# Sequence variants of a minibinder against a pyridoxamine 5'-phosphate oxidase domain protein

The starting design is a helical minibinder of 64 residues that meets its target with helices 1, 2 and 4 and the loop after helix 1. The target is a pyridoxamine 5'-phosphate oxidase N-terminal domain-containing protein from Actinomycetes, possibly represented here by a single domain.

Starting design: SRLEDVIEFLEEADFWMLLGYLSKHLDVARELVEILREIVRKDPDVSRYVKDTLKATELMLAAQ

Target: MTTSGNVDTKQAPTTEPAWIFSYTATGPSLDWAWADERLSKARNFWLATPGPDGMPVCRPMWGFWQDNALWFSTVNRMTDHLQNDGRVVLHTESGDEVVIIEGKAERLFGKDLLQVISTGYREKYGHETVATDEGVFTPQGYGGPGYRLVPVKALGWVAPEFGTATRWTFPA

Backbone model:
Amino acid sequence: MTTSGNVDTKQAPTTEPAWIFSYTATGPSLDWAWADERLSKARNFWLATPGPDGMPVCRPMWGFWQDNALWFSTVNRMTDHLQNDGRVVLHTESGDEVVIIEGKAERLFGKDLLQVISTGYREKYGHETVATDEGVFTPQGYGGPGYRLVPVKALGWVAPEFGTATRWTFPA
Amino acid sequence: SRLEDVIEFLEEADFWMLLGYLSKHLDVARELVEILREIVRKDPDVSRYVKDTLKATELMLAAQ
């Protein structure tokens, strides 16, 4: 099991029922592939970061899901929040096909690793960027840090069939 | 005020999502530049996110 800052995020999580409401017969748990597909197809994400004095701040953002991680860059107040505390919650847009990721956003360094973000932004959004050792930038030289959200656990369900509620737990 | 609302928005918005939007809506980008110039003129110590957005948007418009 990988425990360092360059965690291998490709390993599949373990799956178990996550009972939110217990009023009907249990439905089958959702496969991780169900969640992975929704994360992979989402154009935008909602990211909650710990704001000053602990107030959560949640904002929509660009990013792409690859290798069981969210890869993203941003240059706003979230960079200040993440510098202070990297614990985050990520979720997709749907409240009916729900995917929620709890994890830690780690700032990335090194051109090869940050090139993953630059390539992903070009492929997903058509936005040209330049990776450096410190971050991801426009060709004109403006930009900022890159991150990888490493999941710790995830929740998913298909409303109103709450018997499908599922928890996924990722390797430490 | 409107200027305070713009400052707050820029501190919270995803830079890449905003720049992607502005690159496809140049009329909005030009209007934003005018607003940001006024903000920076009135307060040269305003948030770095305002100054950085202004510079990035100006460079994007110039490169069109």

In helix 1, binder Glu11 forms a salt bridge with target Arg77, and binder Glu12 pairs with target Arg59 and Arg77. Asp14 in the binder's loop hydrogen-bonds to target Thr74 and the backbone of Trp62. From helix 2, Trp16 reaches into a pocket that includes target Trp62, Tyr121 and His127. Helix 4 lays Tyr49 along target Val75 to Arg77, with its far end near target Gln140 and Tyr142.

All structures and effects on binding described here are computed predictions, and none comes from a laboratory measurement. Each trial mutates the binder and is compared with the parent sequence, meaning the best design up to that point.

Trial 1. What does p.Leu10Val, in helix 1, do to the starting design? Result: The modelled interface improves, and this variant becomes the parent sequence. Leu10 only grazes target Asn76, and valine has no consistent contact with the target. Binder Tyr49 now rests against target Asp80, so the benefit may be indirect, but the contacts at position 10 do not explain it.

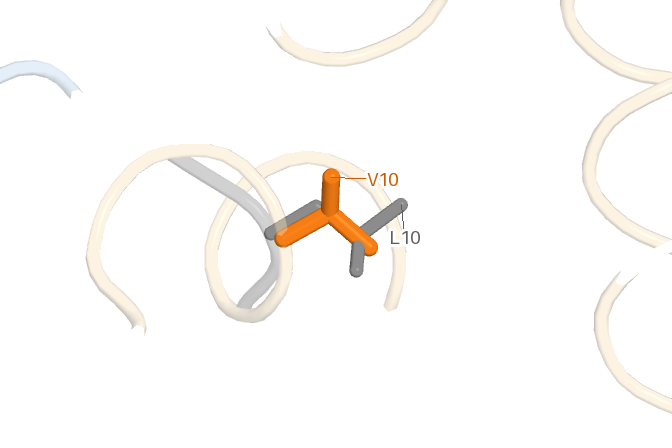
The p.Leu10Val site, with the old side chain gray and the new one orange; target residues, blue in close-ups, are too distant to appear here. The close-ups each come from a single predicted structure, whose polar contacts are dashed; some don't hold up in repeat predictions, and the text doesn't count them.

Trial 2. How does the design respond to p.Trp16Ser in helix 2? Result: The modelled interface deteriorates, so Trp16 stays. Tryptophan contacts target Trp62, Ser73, Tyr121, His127, Thr129 and Val136 to Thr138, and hydrogen-bonds to Ser73. Of these, serine reaches only Trp62 and Tyr121. Elsewhere, binder Glu12 gains a salt bridge to target Arg77, while binder Asp52 leaves target Tyr142. So short a side chain probably leaves much of the pocket empty.

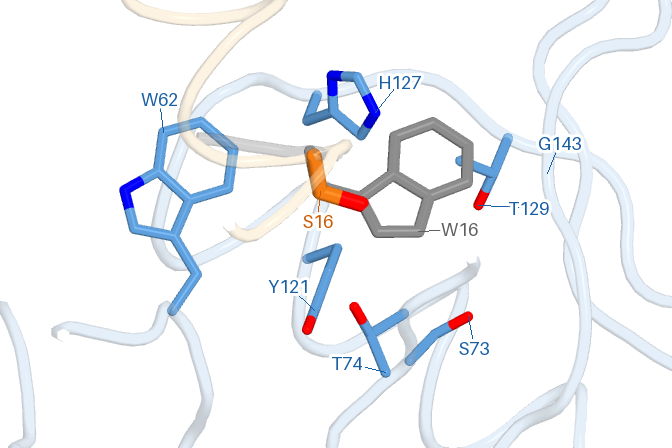
The p.Trp16Ser mutation among target Trp62, Ser73, Tyr121, His127 and Thr129.

Trial 3. What follows from p.Asp14Trp + p.Asp52Leu + p.Leu59Arg, which alters the loop and helix 4? Result: This combination makes the modelled interface deteriorate and is dropped. In the parent sequence, Asp14 bonds to target Trp62 and Thr74, binder Asp52 lies against target Tyr142, and binder Leu59 meets target Gln140 and Tyr142. The variant cannot be placed reliably on the target, so its contacts are unknown. A bulky ring in place of the loop's carboxylate is a plausible cause, but the mutations cannot be separated.

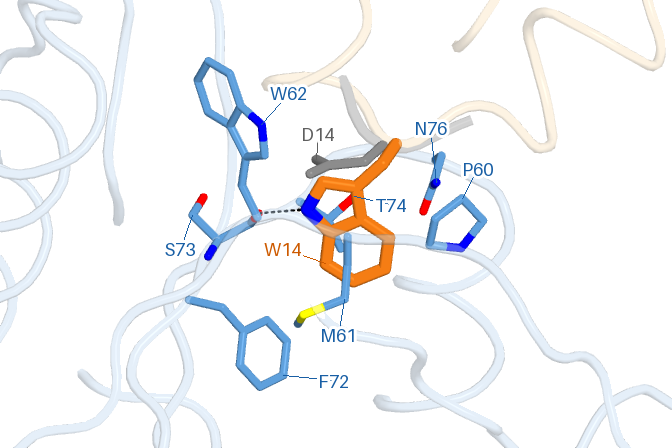
The p.Asp14Trp site with target Pro60, Met61, Trp62, Thr74 and Asn76.

Trial 4. What is the effect of p.Leu59Ala, near the end of helix 4? Result: The modelled interface improves, and Ala59 is carried forward. Alanine touches target Gln140 and Tyr142 just as leucine does. Binder Phe15 gains a backbone hydrogen bond to target Thr74, while binder Asp52 loses contact with target Tyr142. One reading is that a smaller side chain lets the binder settle differently against this surface.

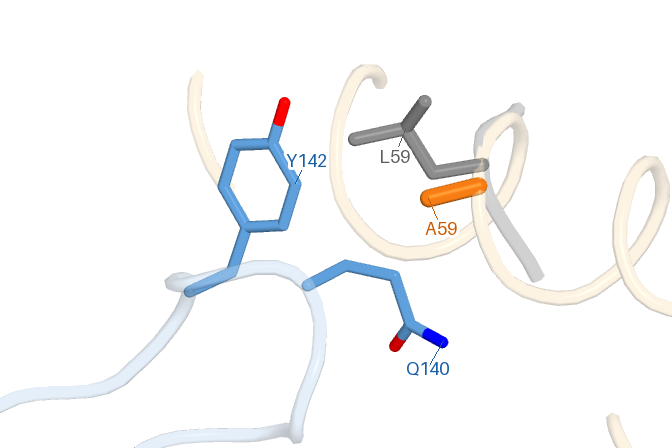
The p.Leu59Ala mutation beside target Gln140 and Tyr142.

Trial 5. How does p.Asp52His, also in helix 4, fare? Result: His52 improves the modelled interface and joins the parent sequence. Aspartate makes only glancing contact with target Val75. Histidine lies against target Val75, Tyr142 and Gly143 and hydrogen-bonds to the backbone of that glycine, which binder Phe15 no longer touches. This largely nonpolar patch probably suits a larger, mostly uncharged side chain better than a short carboxylate, which is costly to shield from water.

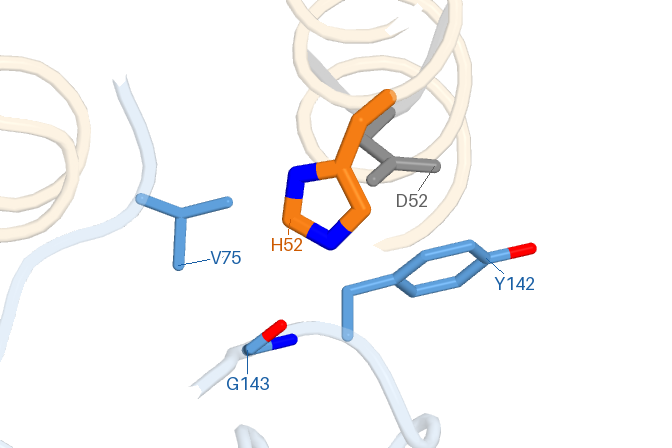
The p.Asp52His mutation with target Val75, Tyr142 and Gly143.

Trial 6. What happens when p.Lys55Phe puts an aromatic ring on helix 4? Result: The modelled interface is essentially unchanged, and the parent sequence stands. Lysine already leans on target Tyr142, and phenylalanine does the same without finding another partner. An aromatic neighbour for that tyrosine apparently offers no advantage over lysine's long chain.

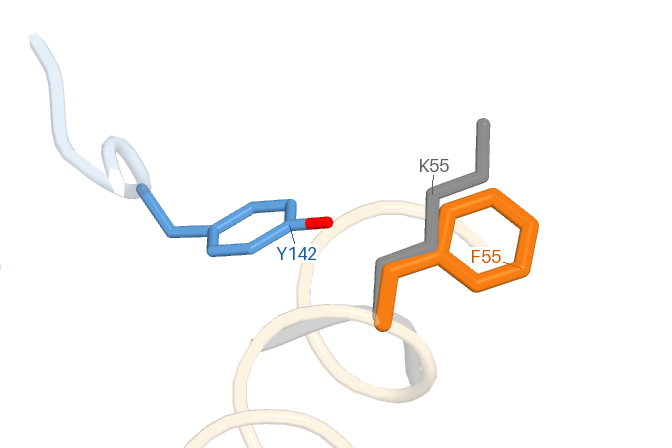
The p.Lys55Phe mutation next to target Tyr142.

Trial 7. What comes of exchanging aromatic residues in helix 4 through p.Tyr49Trp? Result: The modelled interface holds level, and Tyr49 is retained. Tyrosine hydrogen-bonds to target Thr79, Asp80 and the backbone of Asn76. Tryptophan gives up those bonds but still covers target Val75 to Arg77, and touches Thr79 instead of Asp80. The backbone bond from binder Phe15 to target Thr74 also goes. Broad ring contact may make up for the missing polar interactions.

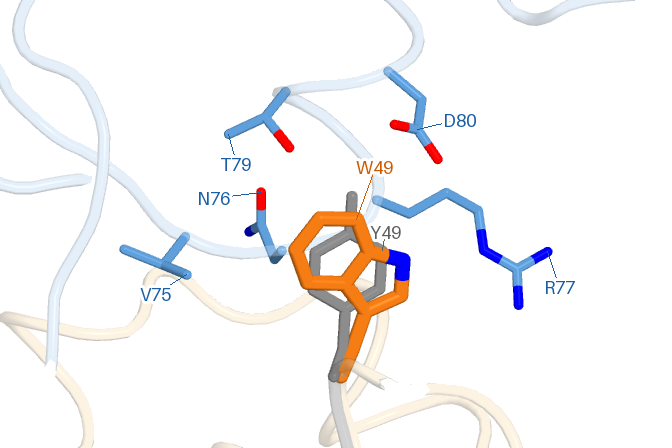
The p.Tyr49Trp mutation with target Val75, Asn76, Arg77, Thr79 and Asp80.

Trial 8. How does p.Glu11Asp + p.His52Gln + p.Ala59Trp, spanning helices 1 and 4, compare with the parent sequence? Result: The modelled interface deteriorates, and none of these mutations is kept. Asp11 preserves the salt bridge and backbone bond to target Arg77. Gln52 still bonds to target Gly143 but lacks histidine's close fit against Val75 and Tyr142, and Trp59 reaches the same residues as alanine. Hydrogen bonds from binder Phe15 to target Thr74 and from binder Tyr49 to target Thr79 disappear. Poorer packing at 52 or bulk at 59 could contribute, though neither is isolated.

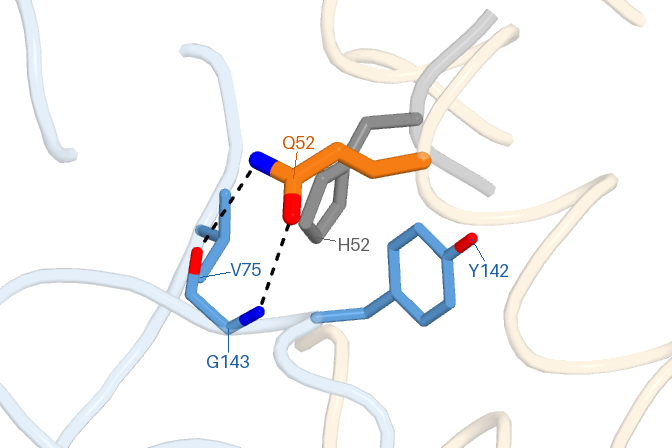
The p.His52Gln site with target Val75, Tyr142 and Gly143.

Trial 9. What does the charge reversal p.Lys55Glu do in helix 4? Result: It leaves the modelled interface much as it was and is not adopted. Glutamate rests on target Tyr142 as lysine does. Since positive, negative and aromatic side chains perform alike, charge seems to matter little at this position.

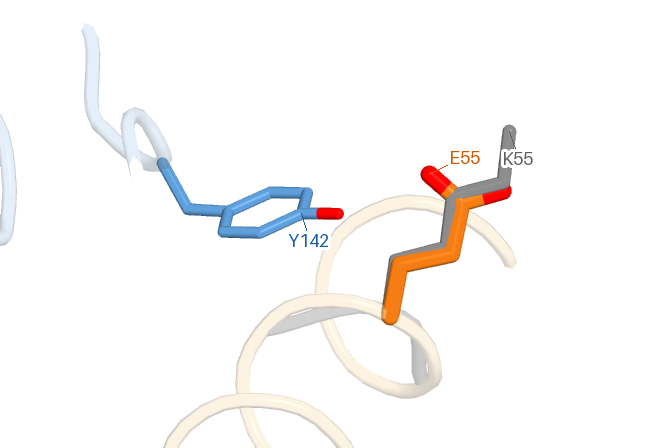
The p.Lys55Glu mutation next to target Tyr142.

Trial 10. What is the outcome of p.Asp14Gln + p.Phe15Tyr + p.Tyr49Lys, across the loop, helix 2 and helix 4? Result: The modelled interface deteriorates severely, and the parent sequence is kept. Gln14 stays against target Met61 but loses aspartate's bonds to Trp62 and Thr74. Tyr15 adds target Thr138 to phenylalanine's contacts. Lys49 abandons tyrosine's network around target Asn76 to Asp80, instead bonding to the Val75 backbone and touching Tyr142. Helix 1 suffers too: binder Glu11 loses its bonds to target Arg77, and binder Glu12 leaves target Arg59. This suggests a shift of the whole binder, which cannot be assigned to any one mutation.

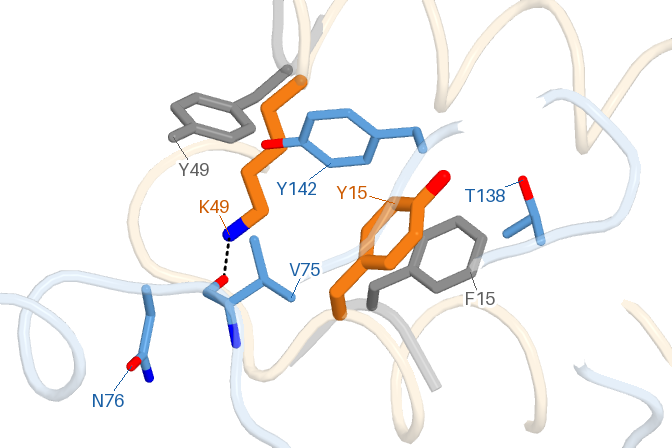
The p.Tyr49Lys and p.Phe15Tyr sites with target Val75, Asn76, Thr138 and Tyr142, the old binder superimposed on the new pose.

Trial 11. How does the binder's loop respond to p.Ala13Val? Result: There is no appreciable change in the modelled interface, so valine is not carried forward. Both residues hydrogen-bond to target Asn76 through their backbone, which may be why the side chain makes little difference. Binder Phe15 loses its bond to target Thr74 without evident cost.

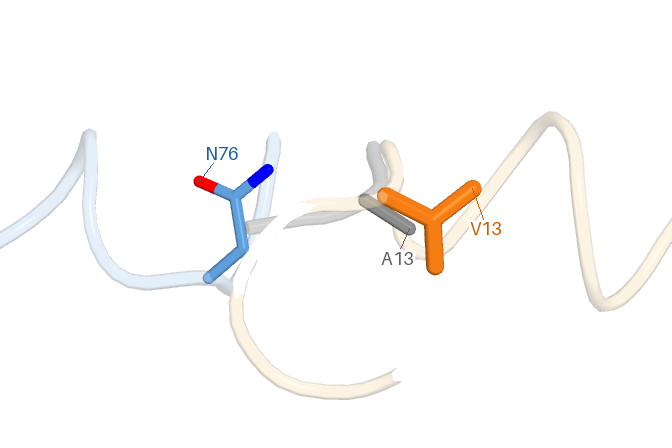
The p.Ala13Val mutation beside target Asn76.

Trial 12. What happens with p.Arg48Ile, at the start of helix 4? Result: The modelled interface stays about the same, and Arg48 remains. Arginine forms a salt bridge with target Asp80, whereas isoleucine has no lasting contact with the target. The bridge therefore seems to contribute little, as is common for ion pairs that compete with water.

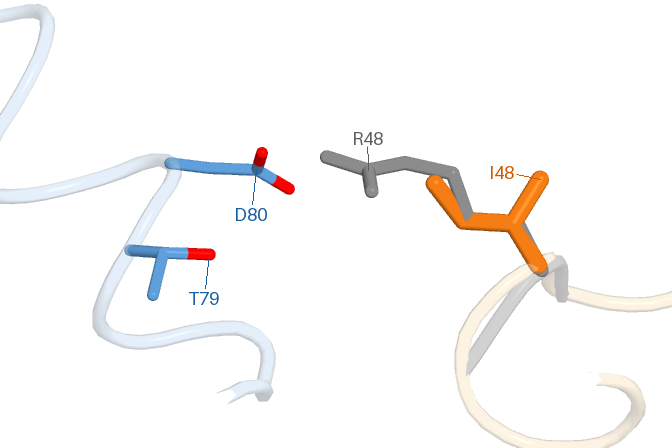
The p.Arg48Ile mutation with target Thr79 and Asp80.

Trial 13. What does p.Glu12Arg + p.Leu19Val + p.Lys55Glu, in helices 1, 2 and 4, produce? Result: The modelled interface neither improves nor deteriorates, and the set is left aside. Arg12 keeps glutamate's contacts and adds target Val57, but brings a positive charge close to target Arg59. Val19 largely withdraws from target His127, Glu55 stays on target Tyr142, and binder Phe15 picks up target Thr138. Gains and penalties may cancel, or each may be small.

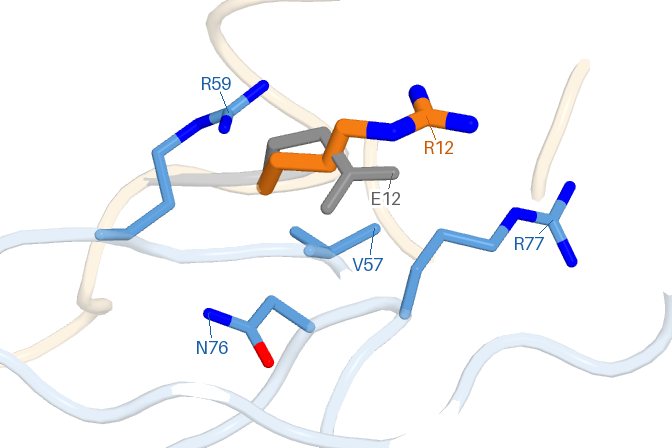
The p.Glu12Arg site with target Val57, Arg59, Asn76 and Arg77.

Trial 14. What is the effect of p.Asp14Thr alone in the loop? Result: With threonine the modelled interface deteriorates, so Asp14 stays. Contact with target Met61 survives, but the hydrogen bonds to target Trp62 and Thr74 give way to a bond with the Pro60 backbone. Binder Phe15, Met17 and Tyr49 also lose interactions with target Thr74, Asn44 and Thr79, respectively. Aspartate's short, forked carboxylate probably bridges its partners in a way that helps seat the surrounding residues.

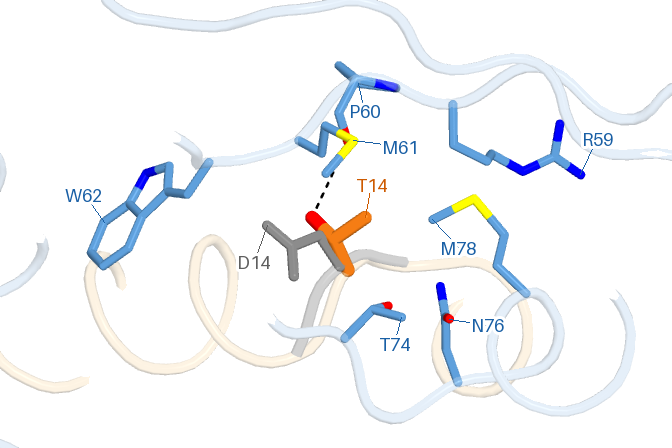
The p.Asp14Thr mutation among target Pro60, Met61, Trp62 and Thr74.

Trial 15. How does p.His52Leu in helix 4 perform? Result: The modelled interface is comparable to that of the parent sequence, which keeps His52. Leucine covers target Val75 and Tyr142 but cannot hydrogen-bond to Gly143. Binder Phe15 now touches that glycine and loses its bond to target Thr74. The comparison suggests that covering the nonpolar patch matters more than histidine's hydrogen bond.

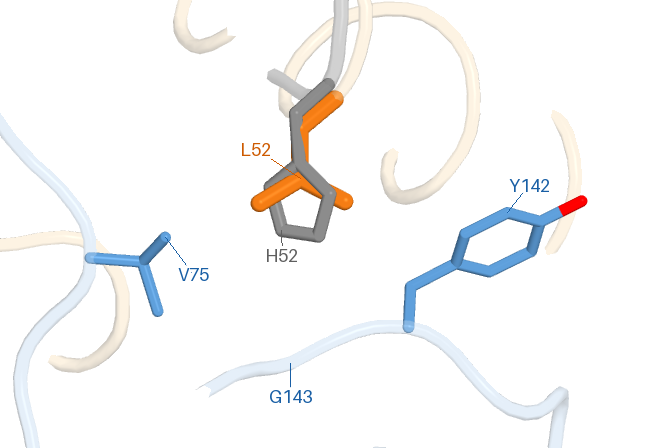
The p.His52Leu mutation with target Val75, Tyr142 and Gly143.

Trial 16. What follows from p.Trp16Arg in helix 2? Result: The modelled interface holds steady, and Trp16 is retained. Arginine touches less of the pocket, keeping target Ser73, Tyr121 and Val136, but it bonds to the Ser73 side chain and to the backbones of Ser73 and Val136. Binder Leu19 leaves target His127, and binder Tyr49 loses its bond to target Thr79. Unlike serine, arginine has a long reach, and its added hydrogen bonds plausibly offset the lost ring contacts.

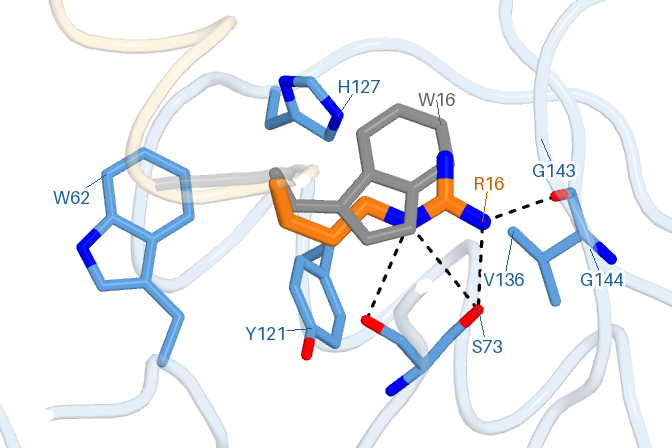
The p.Trp16Arg mutation among target Trp62, Ser73, Tyr121, His127 and Val136.

Trial 17. How does p.Glu12Tyr + p.Ala13Ser + p.Lys55Val, in helix 1, the loop and helix 4, fare? Result: The modelled interface improves, and all three mutations are kept. Tyr12 maintains glutamate's contacts with target Arg59, Asn76 and Arg77 and extends to Val57, Met78 and His81. Ser13 and Val55 repeat the contacts of their predecessors. Binder Glu8 gains a salt bridge to target Arg59 and binder Ser47 a hydrogen bond to target Arg77, while binder Leu19 leaves target His127. Tyrosine's wider footprint is a plausible contributor, but the gain belongs to the combination.

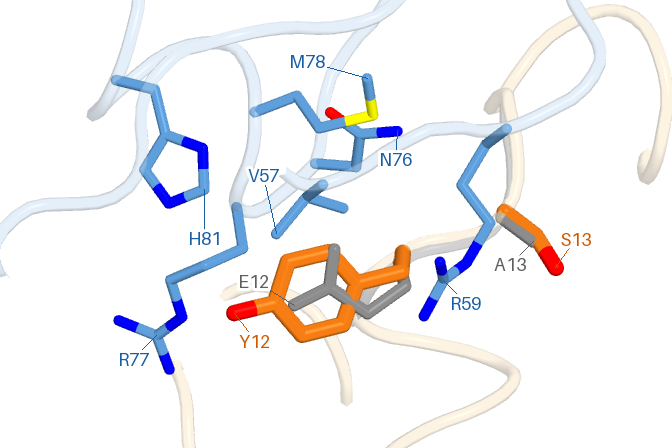
The p.Glu12Tyr and p.Ala13Ser sites with target Val57, Arg59, Asn76, Arg77, Met78 and His81.

The best design overall is that of trial 17, carrying p.Leu10Val + p.Glu12Tyr + p.Ala13Ser + p.Asp52His + p.Lys55Val + p.Leu59Ala. Its modelled interface improves greatly on that of the starting design and is predicted with confidence.

Final design: SRLEDVIEFVEYSDFWMLLGYLSKHLDVARELVEILREIVRKDPDVSRYVKHTLVATEAMLAAQ

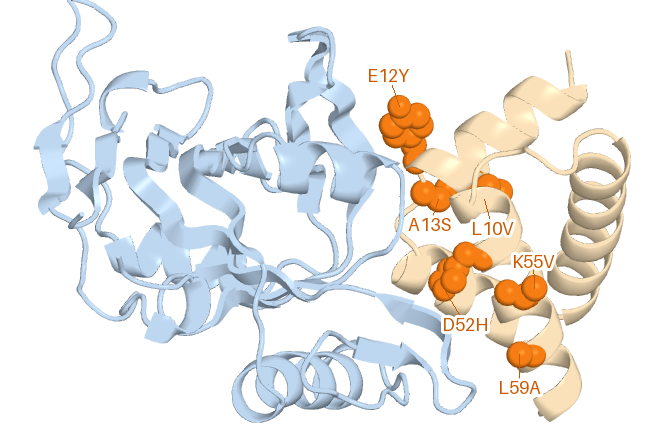
The whole final complex, with the target pale blue, the binder pale orange and the side chains that differ from the start shown as orange spheres.

Against this target, the predictions favor an interface centred on the binder's first loop and the start of helix 2. They prefer aspartate at position 14, bonded to target Thr74 and the Trp62 backbone, and every variant that replaces it fares worse. Position 16 calls for a side chain that reaches well into the pocket around target Ser73, Tyr121 and Val136, with tryptophan and arginine about equal. Binder Phe15 and Met17 supply nonpolar contact on either side, though neither is tested alone.

On helix 4, the predictions favor an aromatic ring at 49 along target Val75 to Arg77, histidine or leucine at 52 over target Val75 and Tyr142, and a small alanine at 59. On helix 1, they prefer valine to leucine at 10, and the best design has an acidic residue at 11 facing target Arg77 and a tyrosine at 12, the latter supported only in combination. Binder positions 13, 48 and 55 tolerate the single substitutions tried. The changes to avoid, as modelled, are a very short side chain at 16, a return to aspartate at 52, and loss of the Asp14 hydrogen bonds, particularly alongside changes at binder positions 15 and 49.